# Side-chain swaps in a minibinder against an antitermination protein

The target, an antitermination protein: MYEVLDRWGAWAAAENSGVDWQPIAAGFKGLLPHGKKSRLQCDDDEGIMIDSCVARLRKYKPEEYELIIAHFVIGISLRTIAKKRKCSDGTIRKKLQAALGFIDAVIYIIHG

The starting minibinder, 82 residues long: NDADDAREARLRRQIEAFAASDGEGARERYLEYSAQIYRQIRALGAQPEPSIEKIPRNLALLTRLEFVMERLVAEQRRRAAQ

The predicted pose of the binder on its target:
């Protein structure tokens, strides 16, 4: 499930699109997700589907939704997120696994 | 108060016009607007002091866009089934 969200996050971030994207010019080379190798992207059909599943997470588990956005789209490490929330890496990992389980269940219900 | 705020305001107006539309080209508009919102969220998250207000506002725009897309698709299905 992590790999599915990783491809979705790359798609959401438009890492390989032809869109004129200038985050590197913002002076954050070391902190921007573009400082990592490009991730594989899902296609638009999968992107739209995962978007709708992730949006449902926001209704029920807004803190886990923010974790998904922060990690997969913005590219903040789980360690950095744990520091900002003043909790252990283990706590953030547990919350991530719960979020992934929720999204996986929503995908299964919608797509069988 | 900068280019980020201007892009946010334009996106908000575009999404509300999309909400008022008949849903023609909804997939293409959704893809266009979602990509712009995600680009904005990512740029805001990369700042040294990410805004505690701007990121949640852009997430709210994304939520609004998802709701609009769901509604327009449901309306198109109802028209097709009449």
């Amino acid at each position: 499930m992590y790999e599915v969200l990783d491809r979705w996050g790359a798609w959401a971030a438009a890492e390989n699109s032809g869109v004129d994207w200038q985050p590197i010019a913002a002076g954050f080379k070391g902190l921007l997700p573009h400082g990592k190798k490009s991730r594989l992207q899902c296609d638009d059909d999968e992107g739209i589907m995962i978007d709708s599943c992730v949006a449902r997470l926001r209704k029920y588990k807004p803190e886990e939704y923010e974790l998904i956005i922060a990690h997969f789209v913005i590219g903040i490490s789980l360690r950095t997120i744990a520091k900002k929330r003043k909790c252990s890496d283990g706590t953030i990992r547990k919350k991530l696994q719960a979020a992934l389980g929720f999204i996986d269940a929503v995908i299964y219900i919608i797509h069988g | 108060n900068d280019a980020d705020d201007a892009r946010e305001a334009r996106l908000r107006r575009q999404i509300e016009a999309f909400a008022a539309s008949d849903g023609e080209g909804a997939r293409e508009r959704y893809l266009e607007y979602s990509a712009q919102i995600y680009r904005q969220i990512r740029a805001l998250g990369a700042q040294p002091e990410p805004s505690i207000e701007k990121i949640p506002r852009n997430l709210a725009l994304l939520t609004r866009l998802e709701f609009v897309m769901e509604r327009l698709v449901a309306e198109q299905r109802r028209r097709a089934a009449q």

Every structure and binding outcome here was predicted by computer, and none was measured.

The site lay across the target's helices. It combined acidic residues (Asp44, Asp45, Asp51, Glu66), basic ones (Arg56, Arg58, Lys59) and nonpolar surface (Ala12, Ala13, Ile48, Ala55, Tyr65, Ile69, Val73, Ile74). The binder faced it with helices 2 and 3. Each mutant was made from, and compared with, the reference: the best design up to that point.

## Pro48Met

The binder's Pro48 sat in a loop, without lasting target contact. Once it became methionine, the predicted interaction was severely undermined. The mutant could not be placed reliably. Contacts did not explain this, though proline's rigidity may have shaped the loop.

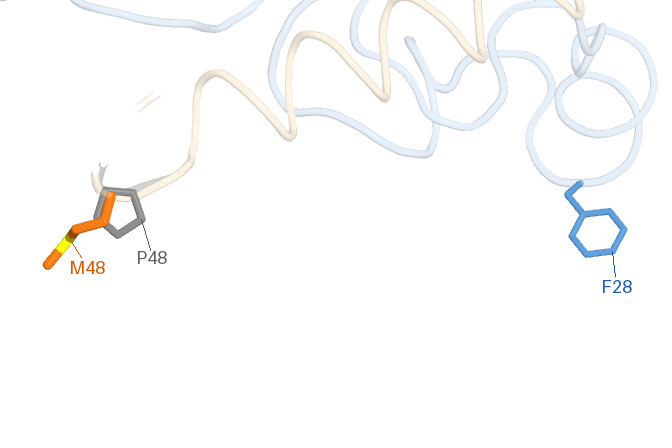
Pro48Met near target Phe28, with the old side chain gray, the new one orange and target residues blue. Only one of the repeated predictions is pictured each time, with dashes for its possible hydrogen bonds; the text follows the consensus of the predictions, so the two can differ.

## Leu31Ile

Leu31, on binder helix 2, rested against target Asp44 and Ile48. Here isoleucine kept predicted binding about steady, and the swap was not retained. It touched the same residues, suggesting that a similarly sized hydrocarbon could do the job.

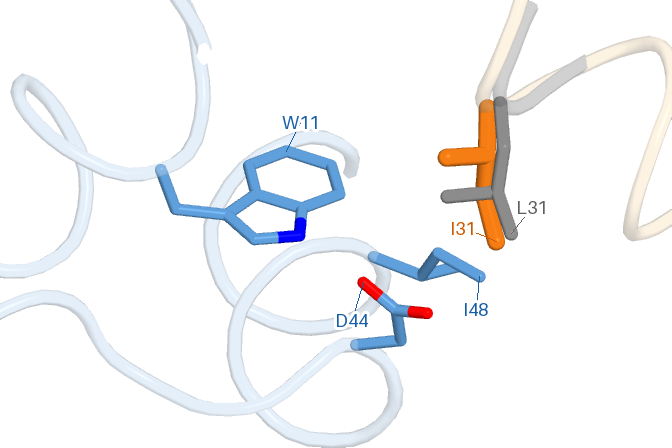
Leu31Ile beside target Trp11, Asp44 and Ile48.

## Arg27Glu

Arg27, on binder helix 2, formed a salt bridge with target Asp45 and leaned on Ile48. Under Arg27Glu, modelled binding was far worse. No dependable complex emerged, probably because reversing the charge turned attraction into repulsion.

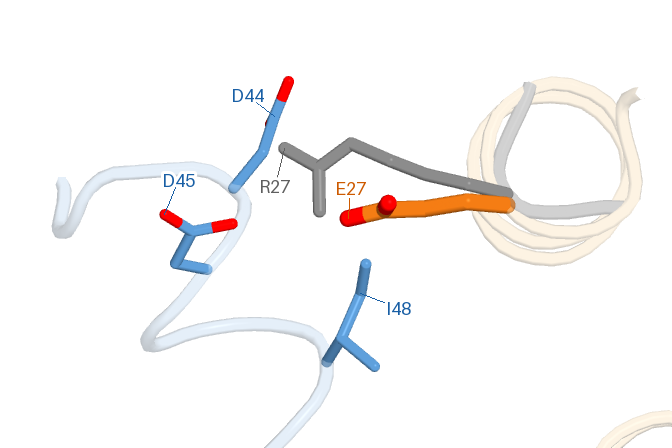
Arg27Glu, overlaid on the reference pose, with target Asp44, Asp45 and Ile48.

## Leu59Glu

On binder helix 3, Leu59 lay against target Tyr65 and Ile69, its backbone hydrogen-bonded to Arg58. With glutamate there, computed binding went down sharply. The binder's position became uncertain; burying a charge against that nonpolar patch was likely costly.

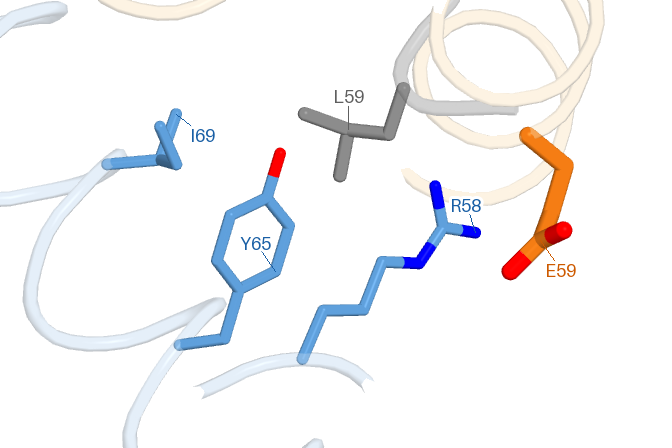
Leu59Glu, overlaid on the reference pose, with target Arg58, Tyr65 and Ile69.

## Tyr30Asn, Arg42Val, Pro48Tyr and Leu59Tyr

On helix 2, Tyr30 touched target Ile48 and hydrogen-bonded to Asp51, while binder Arg42 bonded to the backbone of target Ala13. Once both were swapped along with binder Pro48 and Leu59, the predicted interaction was badly weakened. No convincing arrangement remained, and no single swap could be blamed.

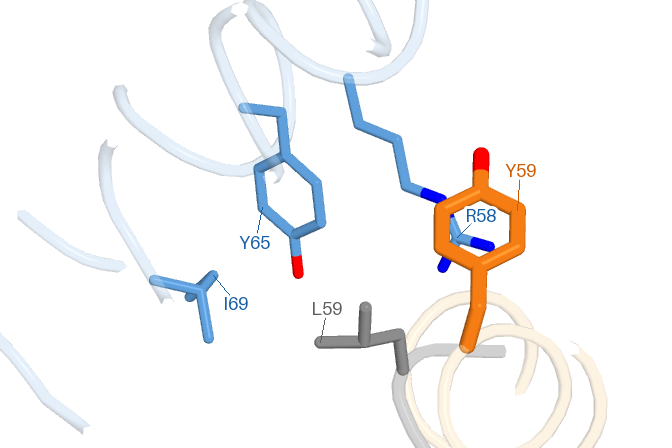
Leu59Tyr, overlaid on the reference pose, with target Arg58, Tyr65 and Ile69.

## Gln47Ile

The binder's loop residue Gln47 had no consistent target partner. Here isoleucine lowered predicted binding greatly. The complex was left unresolved, which contacts did not explain; perhaps a branched side chain suited the turn poorly.

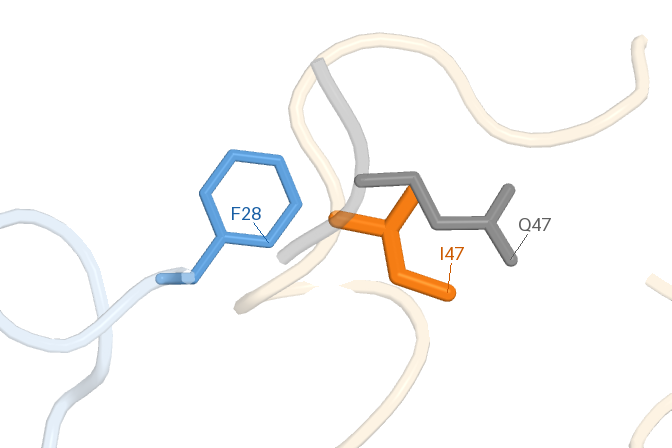
Gln47Ile, overlaid on the reference pose, near target Phe28.

## Glu66Asp

The binder's Glu66, on helix 3, touched target Ala55 and sat against the similarly charged Asp51. Under Glu66Asp, modelled binding was worse. Aspartate added contact with target Ser52, but binder Tyr30 lost its packing against Asp51. Shortening the side chain presumably left the repulsion unrelieved.

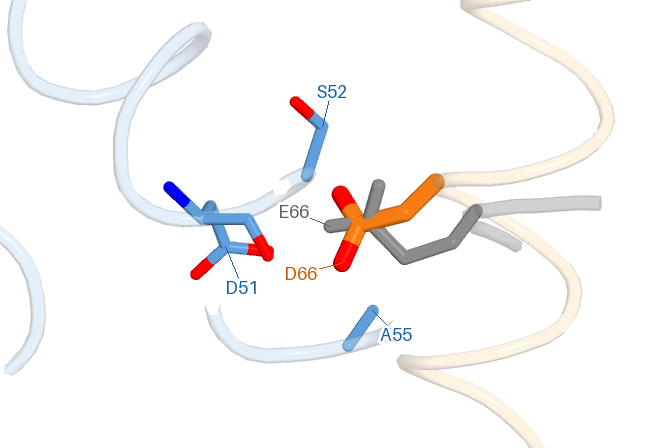
Glu66Asp beside target Asp51, Ser52 and Ala55.

## Tyr38Phe

Tyr38, on binder helix 2, nestled against target Ala12, Asp51 and Val73, hydrogen-bonding to Asp51. With phenylalanine, computed binding went down. The mutant had no trustworthy placement. Only a hydroxyl had been removed, so its hydrogen bond probably mattered.

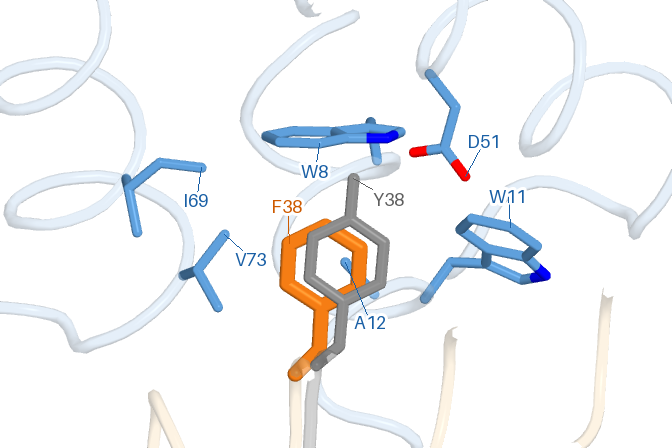
Tyr38Phe among target Trp8, Trp11, Ala12, Asp51, Ile69 and Val73.

## Glu66Val

The binder's Glu66 still faced target Asp51 and Ala55. Once it became valine, the predicted interaction was greatly strengthened, and this mutant became the reference. Valine touched target Asp51, Ser52 and Ala55. Binder Glu70 gained a hydrogen bond to Ser52, although binder Thr63 lost one to target Arg58. Unlike aspartate, valine covered this spot without bringing a negative charge, the likely reason for the gain.

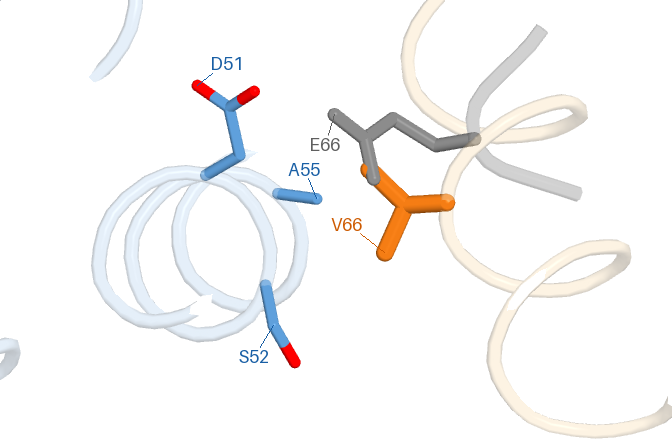
Glu66Val beside target Asp51, Ser52 and Ala55.

## Ser34Lys

Ser34, on binder helix 2, only grazed target Asp51. Here lysine lowered predicted binding. It lay against target Trp11 without forming a salt bridge to Asp51, and binder Arg42 lost its packing against target Val73. The long side chain may have crowded the interface.

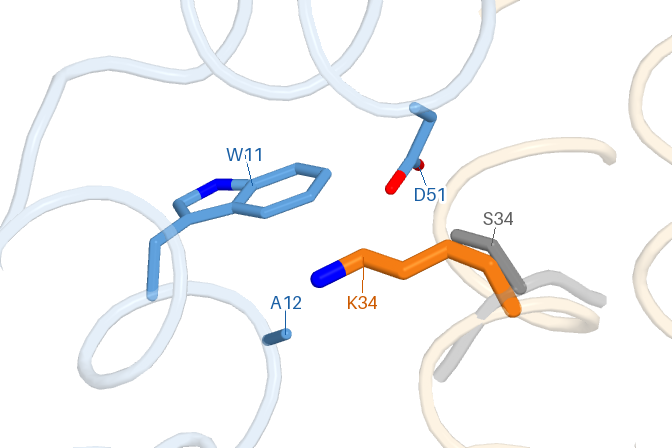
Ser34Lys beside target Trp11, Ala12 and Asp51.

## Leu31Ser

The binder's Leu31 covered target Asp44 and Ile48. Under Leu31Ser, modelled binding was far worse. No reliable complex formed. Since isoleucine had been tolerated, serine probably offered too little nonpolar bulk.

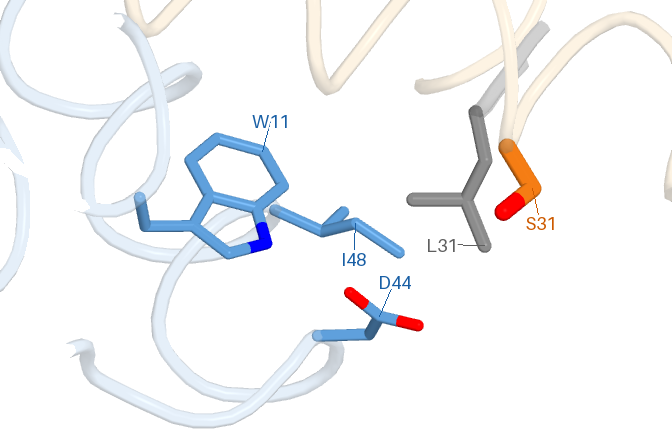
Leu31Ser, overlaid on the reference pose, with target Trp11, Asp44 and Ile48.

## Met69Tyr

Met69, on binder helix 3, made no persistent target contact. With tyrosine, computed binding went up, and the swap joined Glu66Val in the reference. The ring reached target Ile48, and binder Thr63 regained its hydrogen bond to target Arg58. Fuller burial of Ile48 plausibly helped.

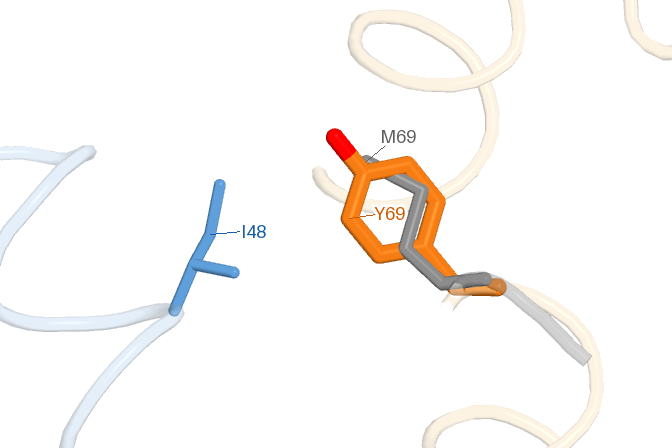
Met69Tyr beside target Ile48.

## Arg27Asp, Tyr38Phe, Val66Ile and Phe67Tyr

Binder Arg27 and Tyr38 bonded to target Asp45 and Asp51 respectively, while binder Val66 and Phe67 touched target Ala55. Once all were swapped, the predicted interaction was severely undermined. The binder could not be positioned with confidence. Tyr38Phe had already hurt alone, as had an acid at position 27, but each swap's share here was unknown.

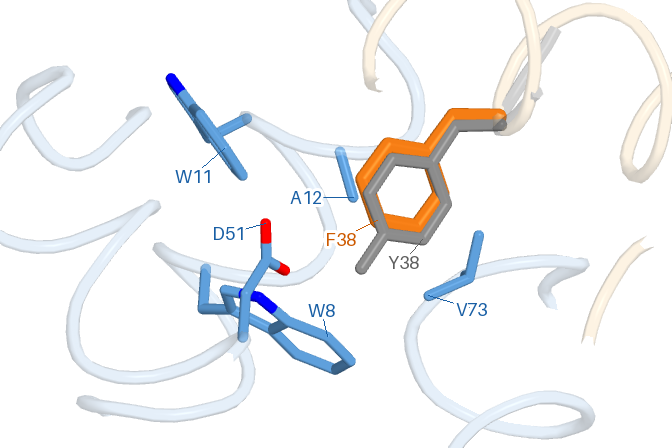
Tyr38Phe, overlaid on the reference pose, with target Trp8, Trp11, Ala12, Asp51 and Val73.

## Ala35Lys, Ala60Asp, Thr63Tyr and Val66Thr

In the binder, Ala35 on helix 2 had no regular partner. On helix 3, Ala60 brushed target Arg58, Thr63 hydrogen-bonded to it, and Val66 covered target Asp51, Ser52 and Ala55. Here the combined swaps lowered predicted binding.

Lys35 stayed uninvolved and Asp60 formed a salt bridge with Arg58. Tyr63 touched Ala55 and Arg58 without the hydrogen bond, and Thr66 lost contact with Asp51. Those losses may have outweighed the new bridge, though none was tested alone.

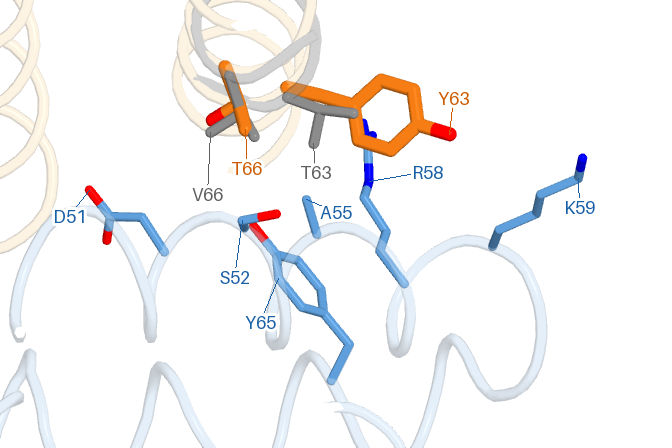
Val66Thr and Thr63Tyr with target Asp51, Ser52, Ala55, Arg58, Lys59 and Tyr65.

## Tyr30Met, Arg42Trp, Gly45Val and Glu70Trp

Tyr30 hydrogen-bonded to target Asp51, and Arg42 to the backbone of target Val73. Gly45 skimmed target Ile74, while Glu70 engaged target Ser52 and Arg56. Under these binder swaps, modelled binding was far worse. No credible placement survived. Lost polar bonds, added bulk or both could have been responsible.

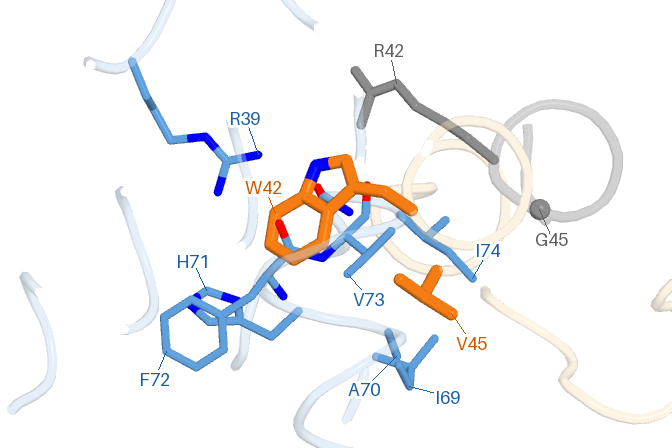
Arg42Trp and Gly45Val, overlaid on the reference pose, with target Arg39 and Ile69 through Gly75.

## Leu62Phe

Leu62, on binder helix 3, made only glancing contact with target Tyr65. With phenylalanine, computed binding went down steeply. The ring reached target Asp51 and Ala55, but binder Thr63 lost its hydrogen bond to target Arg58. Despite its new contacts, the ring may have been too bulky beside Asp51.

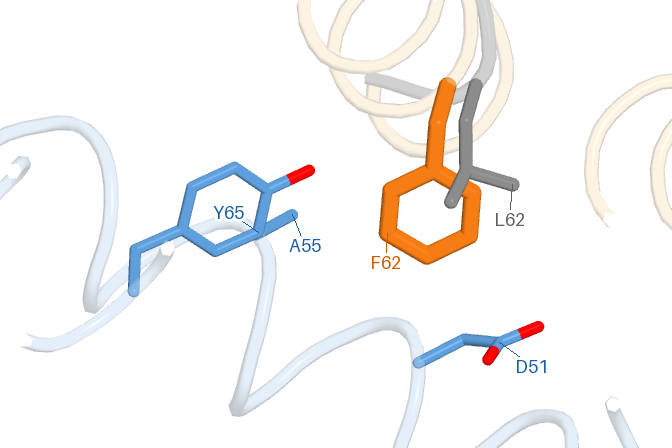
Leu62Phe beside target Asp51, Ala55 and Tyr65.

## Leu59Val

The binder's Leu59 spanned target Tyr65 and Ile69. Once it became valine, the predicted interaction was greatly weakened. Valine touched only Tyr65, while binder Ile55 picked up contacts with target Ile69 and Ile74. Together with Leu59Glu, this suggested that the position needed both nonpolar character and leucine's reach.

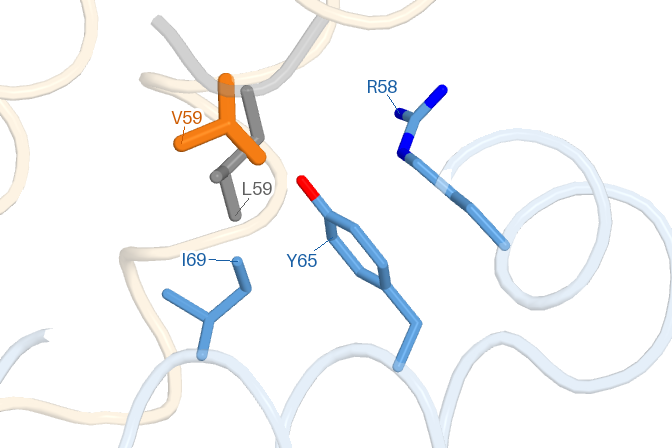
Leu59Val beside target Arg58, Tyr65 and Ile69.

## Ala6Glu, Glu32Arg, Gly45Ala and Pro56Arg

Ala6, Glu32 and Pro56, on binder helices 1, 2 and 3 respectively, lacked stable target contacts, and Gly45 on helix 2 just reached target Ile74. Here the swaps raised predicted binding, and all entered the reference.

Ala45 settled against Ile74, and binder Arg56 formed a salt bridge with target Glu66. Binder Glu6 and Arg32 found no target partner. Either new contact might explain the gain, as might steadier helices after replacing glycine and proline, but no swap was isolated.

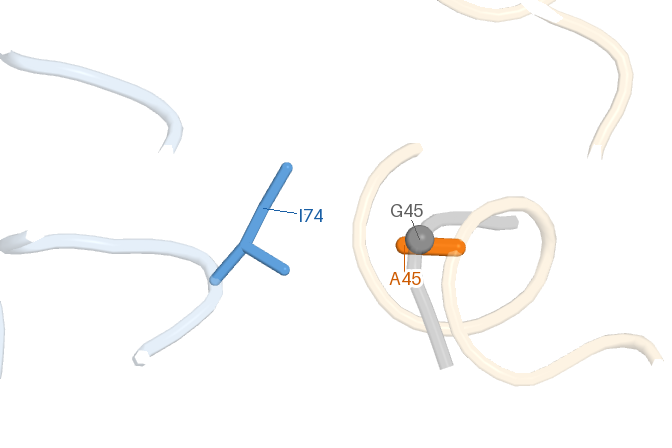
Gly45Ala beside target Ile74.

## Glu70Asp

Glu70, on binder helix 3, hydrogen-bonded to target Ser52 and formed a salt bridge with target Arg56. Under Glu70Asp, modelled binding was essentially unaffected, and the reference kept glutamate. Aspartate preserved both bonds, though binder Phe67 lost contact with target Lys59. Charge seemed to matter more than length.

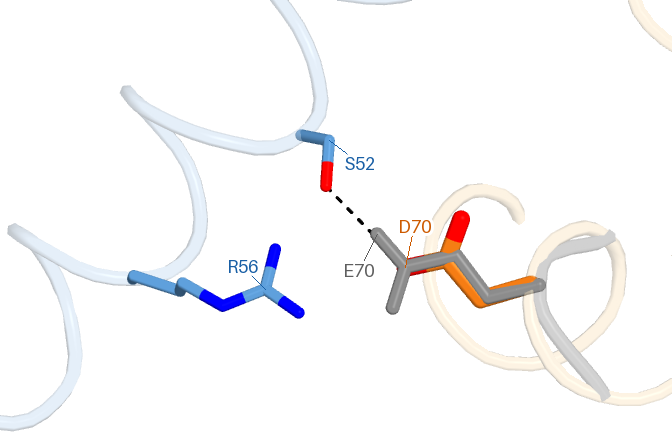
Glu70Asp beside target Ser52 and Arg56.

## What this target wants from a binder

The best design carried Ala6Glu, Glu32Arg, Gly45Ala, Pro56Arg, Glu66Val and Met69Tyr. It was predicted to bind far better than the start, with a confidently modelled interface.

Its sequence: NDADDEREARLRRQIEAFAASDGEGARERYLRYSAQIYRQIRALAAQPEPSIEKIRRNLALLTRLVFVYERLVAEQRRRAAQ

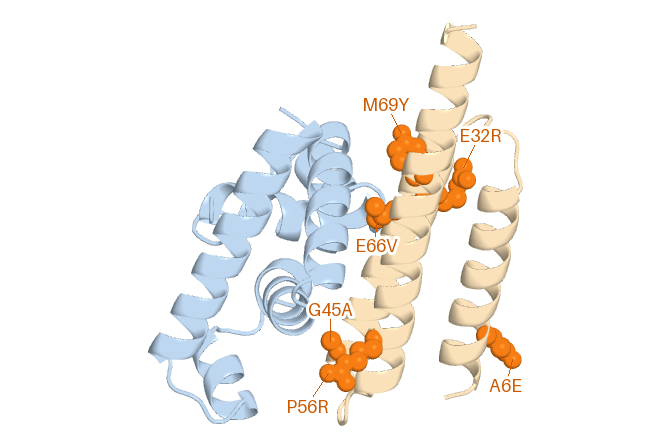
The final complex, with the target pale blue, the binder pale orange and side chains that differ from the start as orange spheres.

On binder helix 2, the predictions favored arginine at 27 opposite target Asp45, tyrosines at 30 and 38 bonding to target Asp51, and leucine or isoleucine at 31 over target Ile48. In the best design, binder Ile41 and Ala45 covered target Ile74, while binder Arg42 held the backbone of target Val73.

On helix 3, they favored leucine at 59 across target Tyr65 and Ile69, tyrosine at 69 against Ile48 and, above all, uncharged valine at 66 beside Asp51. Either acid served at 70, opposite target Arg56. Binder Arg56, Thr63 and Phe67 completed this face against target Glu66, Arg58 and Ala55 respectively, though none was varied alone.

The predictions disfavored acids at binder positions 27, 59 and 66, smaller side chains at 31 and 59, lysine at 34, phenylalanine at 62, and losing the Tyr38 hydroxyl. They also favored leaving the loop's Gln47 and Pro48 intact, even though neither steadily touched the target.